# Designing a minibinder for a Rhodococcus DUF3168 protein

The target is a DUF3168 domain-containing protein from an unclassified Rhodococcus.

Target sequence: MTFPDVLALLCESMTAELGVRTVTDLPPDFTPPIIQVVTIDDIPRDKPFNGRHLRTTVSVDVLYFGLKSGPDPLADLRALAERGSDWLNNWRADGIVVDERTRPVRRPDYNPKVLRYGGVVDFLCKPL

Starting binder: SEEEYYILVFESQALILDVIRAVKKRNAGSGKSNAELRREAEREAEREAEKKFSPEQMAYFRYLLREKLERKFN

Folding the sequences together gives this model.
């Protein structure tokens, strides 16, 4: 069985359609705005049928980065995160169903020059 | 088969989520309670699923539906 490469498709599509660079690994000198997608080690949430556990869900923390600059940087970042959440909820890709677990909320970052929001999204996949 | 199981879960979840989204969207600002929206989503999801799934598949679909409704309508 061949499953879709969710992270590759997500990064490519989100970059192209949202217009914000979306990556799995932040470059060391990144410049916000940027979006990072991080796989979460999670267990399948579907009830097993006849004792079988489903292994087709990829859980992702979608992190939105903004600068602490300008007149209202938190409002700018919140707007980016809302655009991202709306885009994700409307994203359609072959063999992928999007199930947003949490709306993006403020996530503290140890870098004092950046602001961060994050939301958890489940991607349910079928074989292609 | 294992492939058939994955496809059943995927198609069920896709249908359920599409119905929930449609129900929430068309009732935005209506004043309906979460319980009312949940019942509407449940009825619509079962109707649509019966067009697609066998009676055997419907048992598993209903399990998935109840789990999703619980999470989405608290």

All structures here are predicted, and every binding outcome is computed from their interfaces rather than measured.

## 1. Positions 6, 10 and 21

How do Tyr6→Asn, Phe10→Trp and Arg21→Lys, all in the binder's first helix, compare with the starting design?

Predicted affinity rises sharply, and this mutant becomes the reference. Trp10 lies against target Gly95, Ile96, Val97, Cys125 and Lys126, as phenylalanine did, but adds a hydrogen bond to the target's Leu124 backbone. As the binder repositions, Asn6 trades tyrosine's broad packing for a smaller footprint and a hydrogen bond to target Arg55. Lys21 keeps arginine's bond to the target's Val98 backbone without crowding the like-charged target Arg92. Any of these could contribute.

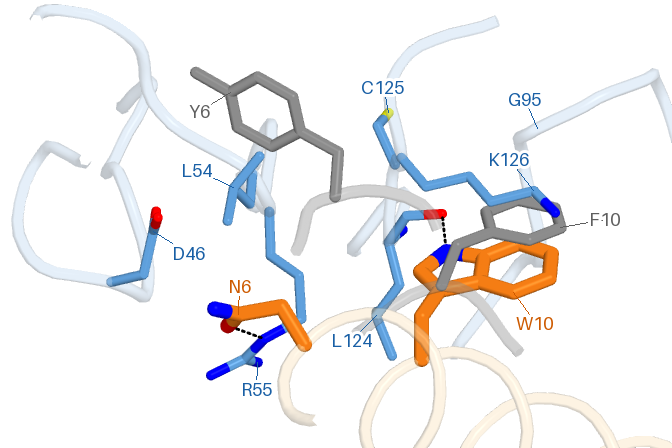
Phe10→Trp and Tyr6→Asn, old side chains gray and new ones orange, with target residues including Arg55, Leu124 and Lys126 in blue. The close-ups each come from a single predicted structure, whose polar contacts are dashed; only those that persist from model to model count as bonds in the text.

## 2. Positions 3 and 18

What follows from Glu3→Gln with Asp18→His?

Predicted binding is essentially unchanged, so the reference stays. Binder position 3 only grazes the target either way. His18 replaces a salt bridge to target Arg92 with a hydrogen bond and packing, plausibly an even exchange.

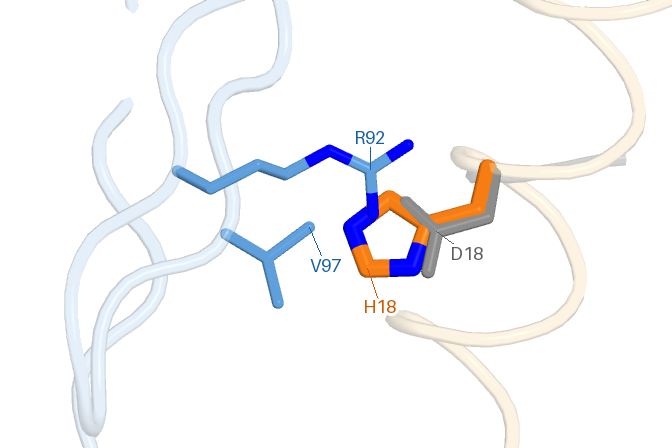
Asp18→His with target Arg92 and Val97.

## 3. Positions 3, 6 and 10

How does the combination of Glu3→Lys, Asn6→Tyr and Trp10→Phe fare?

It underperforms in silico and is dropped. The binder shifts, Lys3 reaches target Met1 and Leu128, and Tyr6 spreads across target Met1, Phe3, Leu54 and their neighbors. Phe10, however, cannot hydrogen-bond to target Leu124. Broader contact need not mean a better fit.

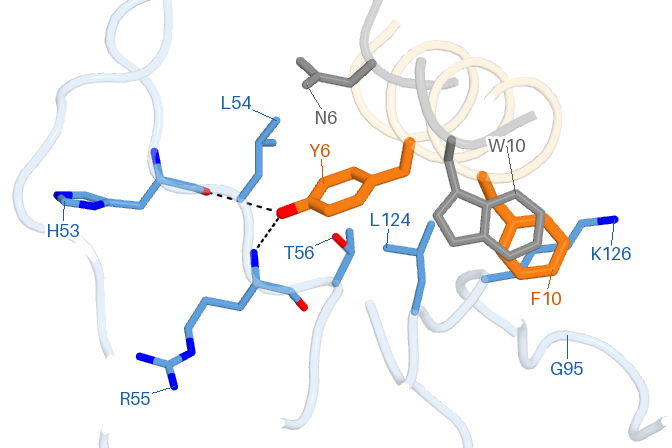
Trp10→Phe and Asn6→Tyr near target Leu54, Arg55 and Leu124.

## 4. Positions 10, 21 and 68

What do Trp10→Phe, Lys21→Arg and Lys68→Ala do together?

They are predicted to weaken binding greatly and are not kept. Phe10 lacks the bond to target Leu124. Arg21 gains a bond to the target's Asn89 backbone but brings positive charge near target Arg92. In the binder's third helix, Ala68 gives up a salt bridge to target Asp99. The blame cannot be apportioned.

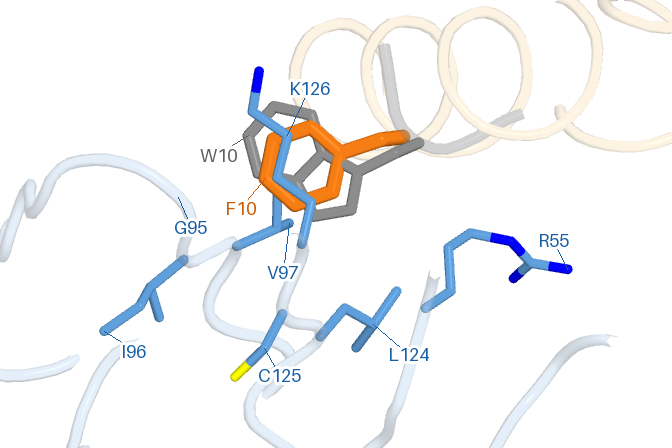
Trp10→Phe beside target Val97, Leu124 and Lys126.

## 5. Position 2

Does Glu2→Ile matter?

Predicted affinity holds level, and the reference stands. Both side chains rest against target Phe49, so this spot near the binder's tip seems to accept either a charged or a hydrophobic residue.

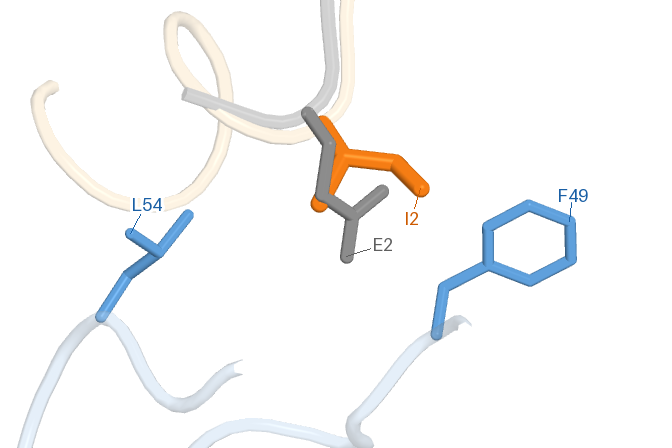
Glu2→Ile with target Phe49 and Leu54.

## 6. Positions 3 and 11

What is the effect of Glu3→Asp and Glu11→Trp?

This mutant is a much poorer predicted binder and is set aside. Binder position 3 remains marginal, while Trp11 merely leans on target Lys126, where glutamate formed a salt bridge. Losing that charge pair is the likelier cause, though it is not tested alone.

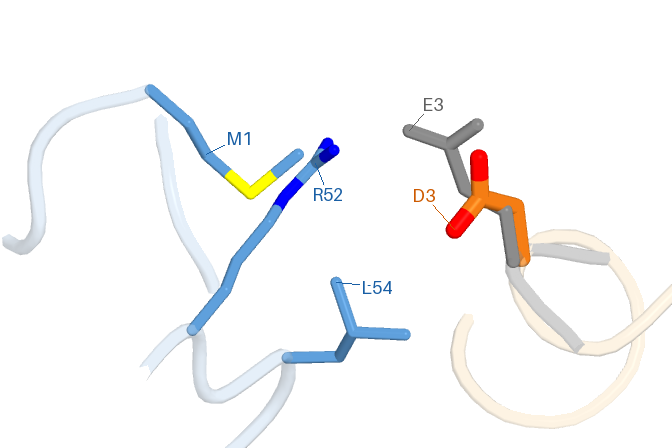
Glu3→Asp near target Met1, Arg52 and Leu54.

## 7. Position 10

What happens with Trp10→Tyr alone?

Predicted affinity falls steeply, so tryptophan stays. Tyr10 hydrogen-bonds to the backbone of target Ile96 instead of Leu124 and no longer packs against target Cys125. Binder Leu17 also loses target Val97. An aromatic ring with a donor is apparently insufficient: the indole's size and the placement of its NH seem to matter.

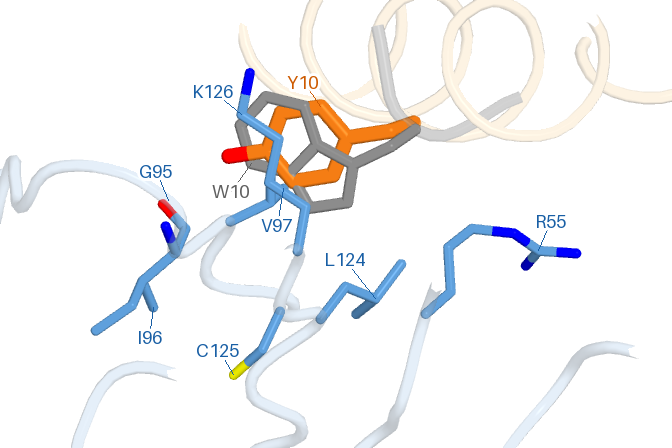
Trp10→Tyr among target Ile96, Val97, Leu124 and Cys125.

## 8. Position 21

How does Lys21→Gln affect the complex?

It is predicted to destabilize the complex severely and is discarded. The shorter, neutral glutamine bonds to the backbone of target Asn89 and Trp91 instead of Val98, and the binder settles differently. Lysine's reach to target Val98 may help hold the helix in register.

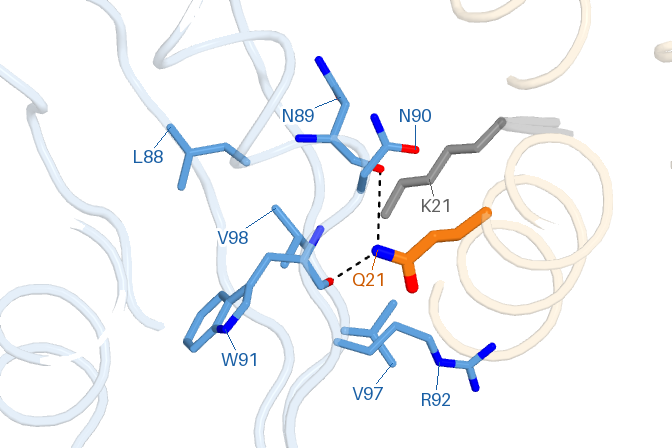
Lys21→Gln with target Asn89, Trp91, Arg92 and Val98.

## 9. Position 12

What comes of Ser12→Met, in the binder's first helix?

The mutant outperforms in silico and becomes the reference. Neither residue touches the target consistently, so direct contacts do not explain the gain. The binder moves, its N-terminal residues meeting target Met1 and Arg52 while its Asn6 leaves target Leu54 and Arg55. Methionine's greater helix propensity may act indirectly.

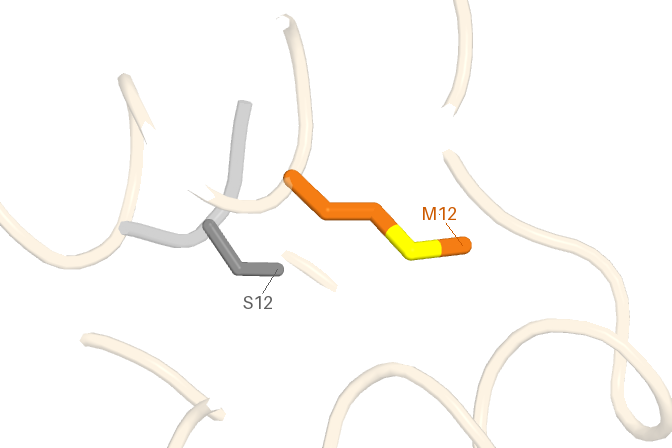
Ser12→Met, with no target residue near enough to be drawn.

## 10. Position 60

Does Tyr60→Asn, in the binder's third helix, make a difference?

Predicted binding stays about the same, and the reference is retained. Asn60 still touches target Phe49 but lacks tyrosine's hydrogen bond to the target's Lys47 backbone, which therefore appears dispensable.

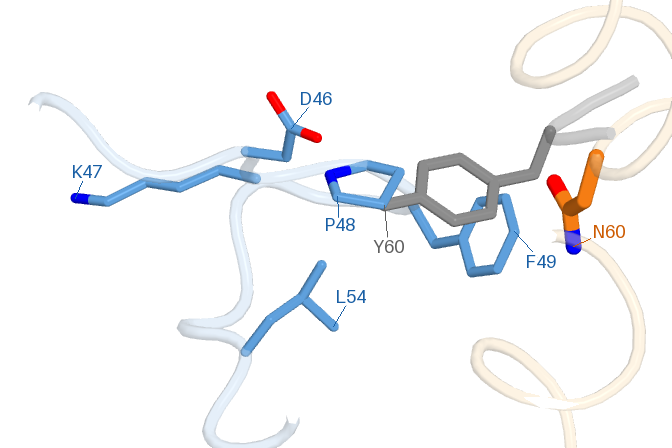
Tyr60→Asn beside target Lys47 and Phe49.

## 11. Position 17

What does Leu17→Pro do?

It is predicted to weaken binding drastically, so leucine remains. Pro17 still meets target Val97 and Asp99, but the binder is displaced. Proline has no backbone NH for helical hydrogen bonding and probably distorts the main binding helix.

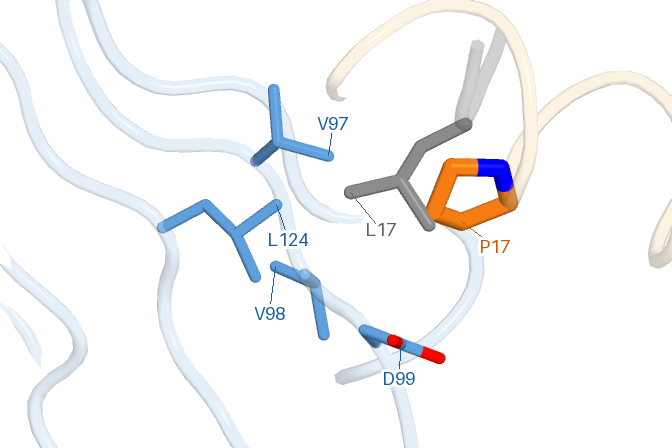
Leu17→Pro facing target Val97 and Asp99.

## 12. Positions 7 and 18

How do Ile7→Asp and Asp18→Trp fare as a pair?

They are predicted to strengthen binding, giving a new reference. Asp7 turns isoleucine's packing against target Lys126 into a salt bridge. Trp18 surrenders a salt bridge to target Arg92 but covers the target's Asn90, Trp91 and Arg92, a stretch that could suit a broad ring. The binder shifts, and its Asn6 regains target Leu54 and Arg55. Either substitution, or both, may be responsible.

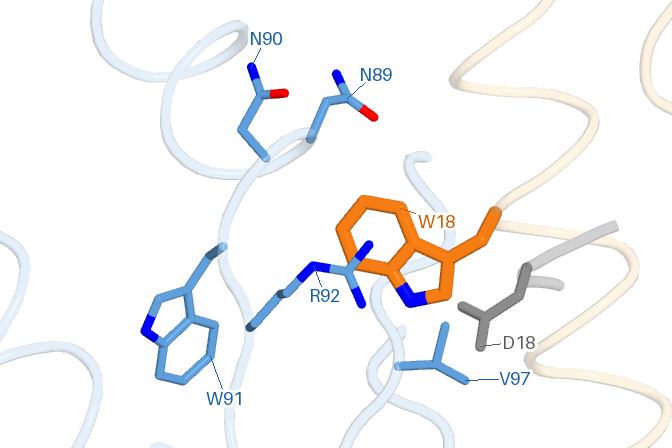
Asp18→Trp next to target Asn90, Trp91 and Arg92.

## 13. Positions 3, 17 and 21

What results from Glu3→Met, Leu17→Gly and Lys21→Arg?

The mutant underperforms badly in silico and is not carried forward. It cannot be placed reliably on the target, so its contacts are unknown. Glycine removes the side chain that met target Val97 and Asp99 and tends to loosen helices, making it one plausible culprit.

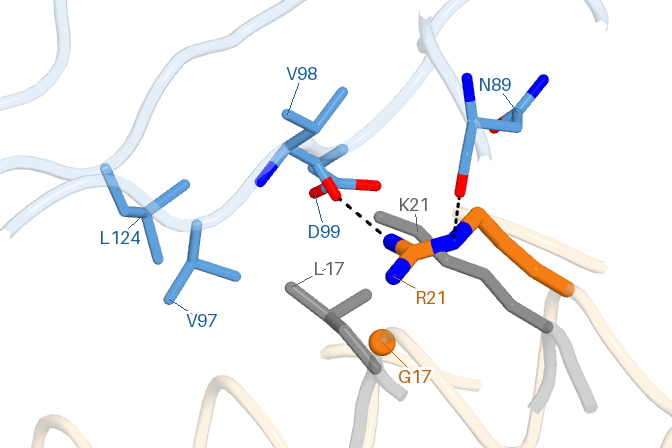
Lys21→Arg and Leu17→Gly with target Asn89, Val97, Val98 and Asp99.

## 14. Position 6

What is the effect of Asn6→Tyr by itself?

Predicted affinity drops sharply, and asparagine is kept. Tyr6 touches target Leu54 but loses asparagine's packing and hydrogen bond with target Arg55, and binder Val9 loses that arginine too. In this setting, a compact polar side chain seems to fit better than a bulky ring.

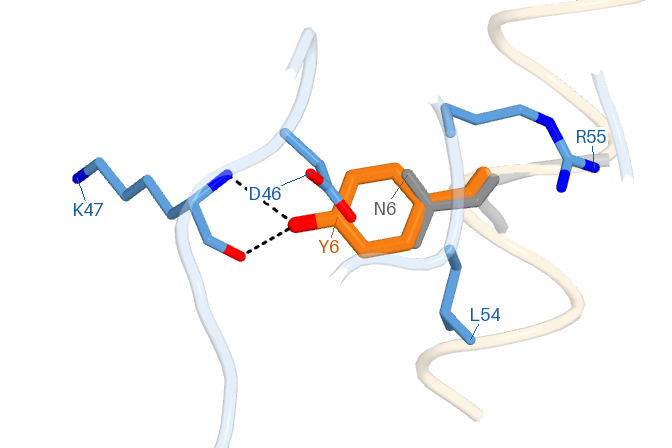
Asn6→Tyr near target Leu54 and Arg55.

## 15. Positions 18 and 21

How does Trp18→Asp combined with Lys21→Arg perform?

It is a far poorer predicted binder, leaving the reference in place. Asp18 restores the salt bridge to target Arg92 but forfeits tryptophan's broad packing. Arg21 bonds to the backbone of target Asn89 rather than Val98 and sits near the positive target Arg92. Both changes may be costly.

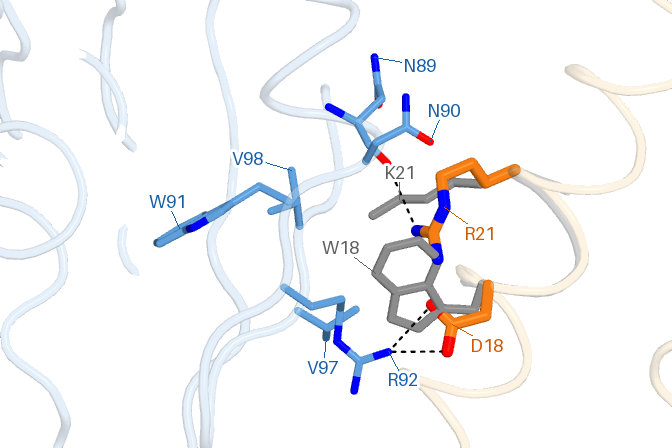
Lys21→Arg and Trp18→Asp around target Asn89, Arg92 and Val98.

## 16. Position 17

What happens with Leu17→Phe?

The substitution is predicted to destabilize the complex markedly and is dropped. Phe17 adds target Val98 to leucine's contacts, yet binder Ala14 loses target Val97, and binder Glu11 loses its salt bridge to target Lys126. The larger ring may prop the helix away from the surface.

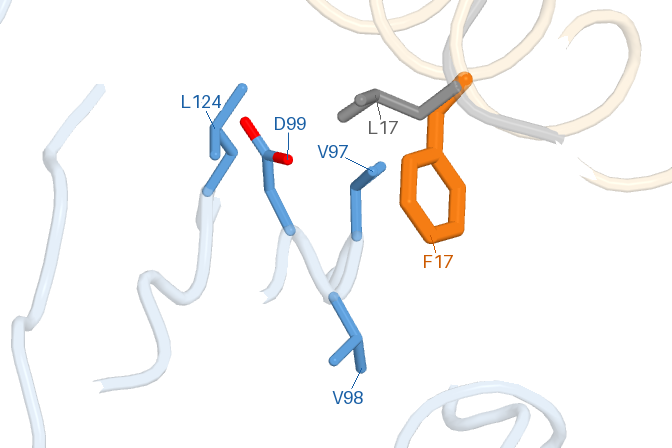
Leu17→Phe against target Val97, Val98 and Asp99.

## 17. Positions 2, 3 and 10

What do Glu2→Asp, Glu3→Asp and Trp10→Phe produce?

Predicted affinity falls a long way, so the reference is unchanged. Asp2 gains a salt bridge to target Arg52, but Asp3 loses target Leu54, Phe10 lacks the bond to target Leu124, and binder Glu11 parts from target Lys126. The result fits a preference for tryptophan without isolating it.

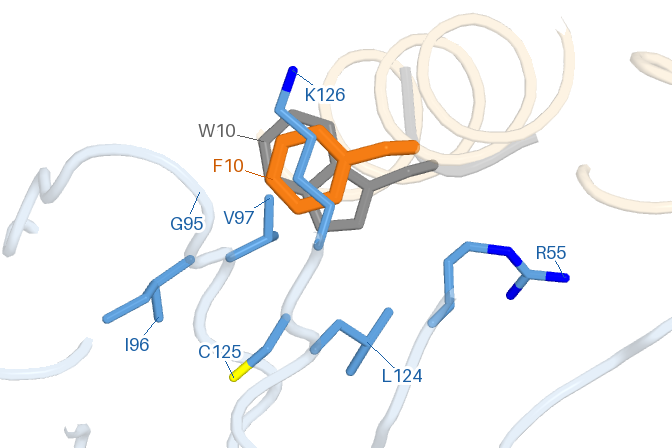
Trp10→Phe with target Val97, Leu124, Cys125 and Lys126.

## What the target asks of a binder

The best design is mutant 12, carrying Tyr6→Asn, Ile7→Asp, Phe10→Trp, Ser12→Met, Asp18→Trp and Arg21→Lys. It is a far better predicted binder than the start, with a confidently modelled interface.

Final sequence: SEEEYNDLVWEMQALILWVIKAVKKRNAGSGKSNAELRREAEREAEREAEKKFSPEQMAYFRYLLREKLERKFN

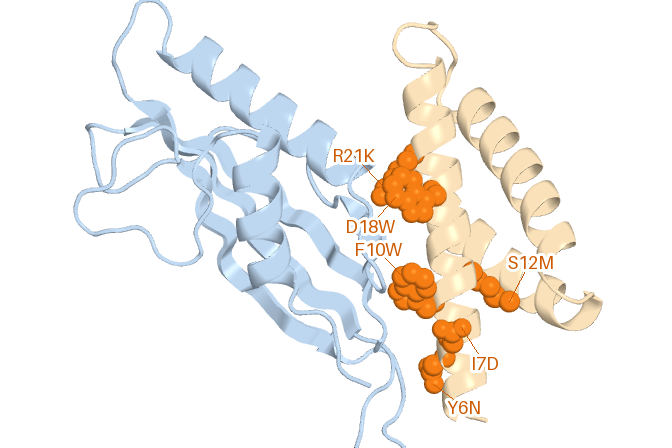
The final complex, with the target pale blue, the binder pale orange and side chains that differ from the start as orange spheres.

The predictions favor an intact first helix laid across the target strands containing Val97 and Leu124. At its center they prefer tryptophan at binder position 10, combining broad packing with a backbone hydrogen bond, and a medium-sized hydrophobic leucine at 17. On either side they favor asparagine at 6, facing target Arg55, and lysine at 21, reaching the target's Val98 backbone.

With less certainty, since these were only changed in combination, they favor acidic residues at binder positions 7 and 11 for target Lys126, tryptophan at 18 over the target's Asn90–Arg92 stretch, and lysine at 68 for target Asp99. Methionine at 12 is predicted to help without steady contact, while binder positions 2 and 60 tolerate the changes tried.

In the binder, the predictions disfavor tyrosine at 6 or 10, proline or phenylalanine at 17, and glutamine at 21. Phenylalanine at 10, glycine at 17 and arginine at 21 are also suspect, although none was tested alone.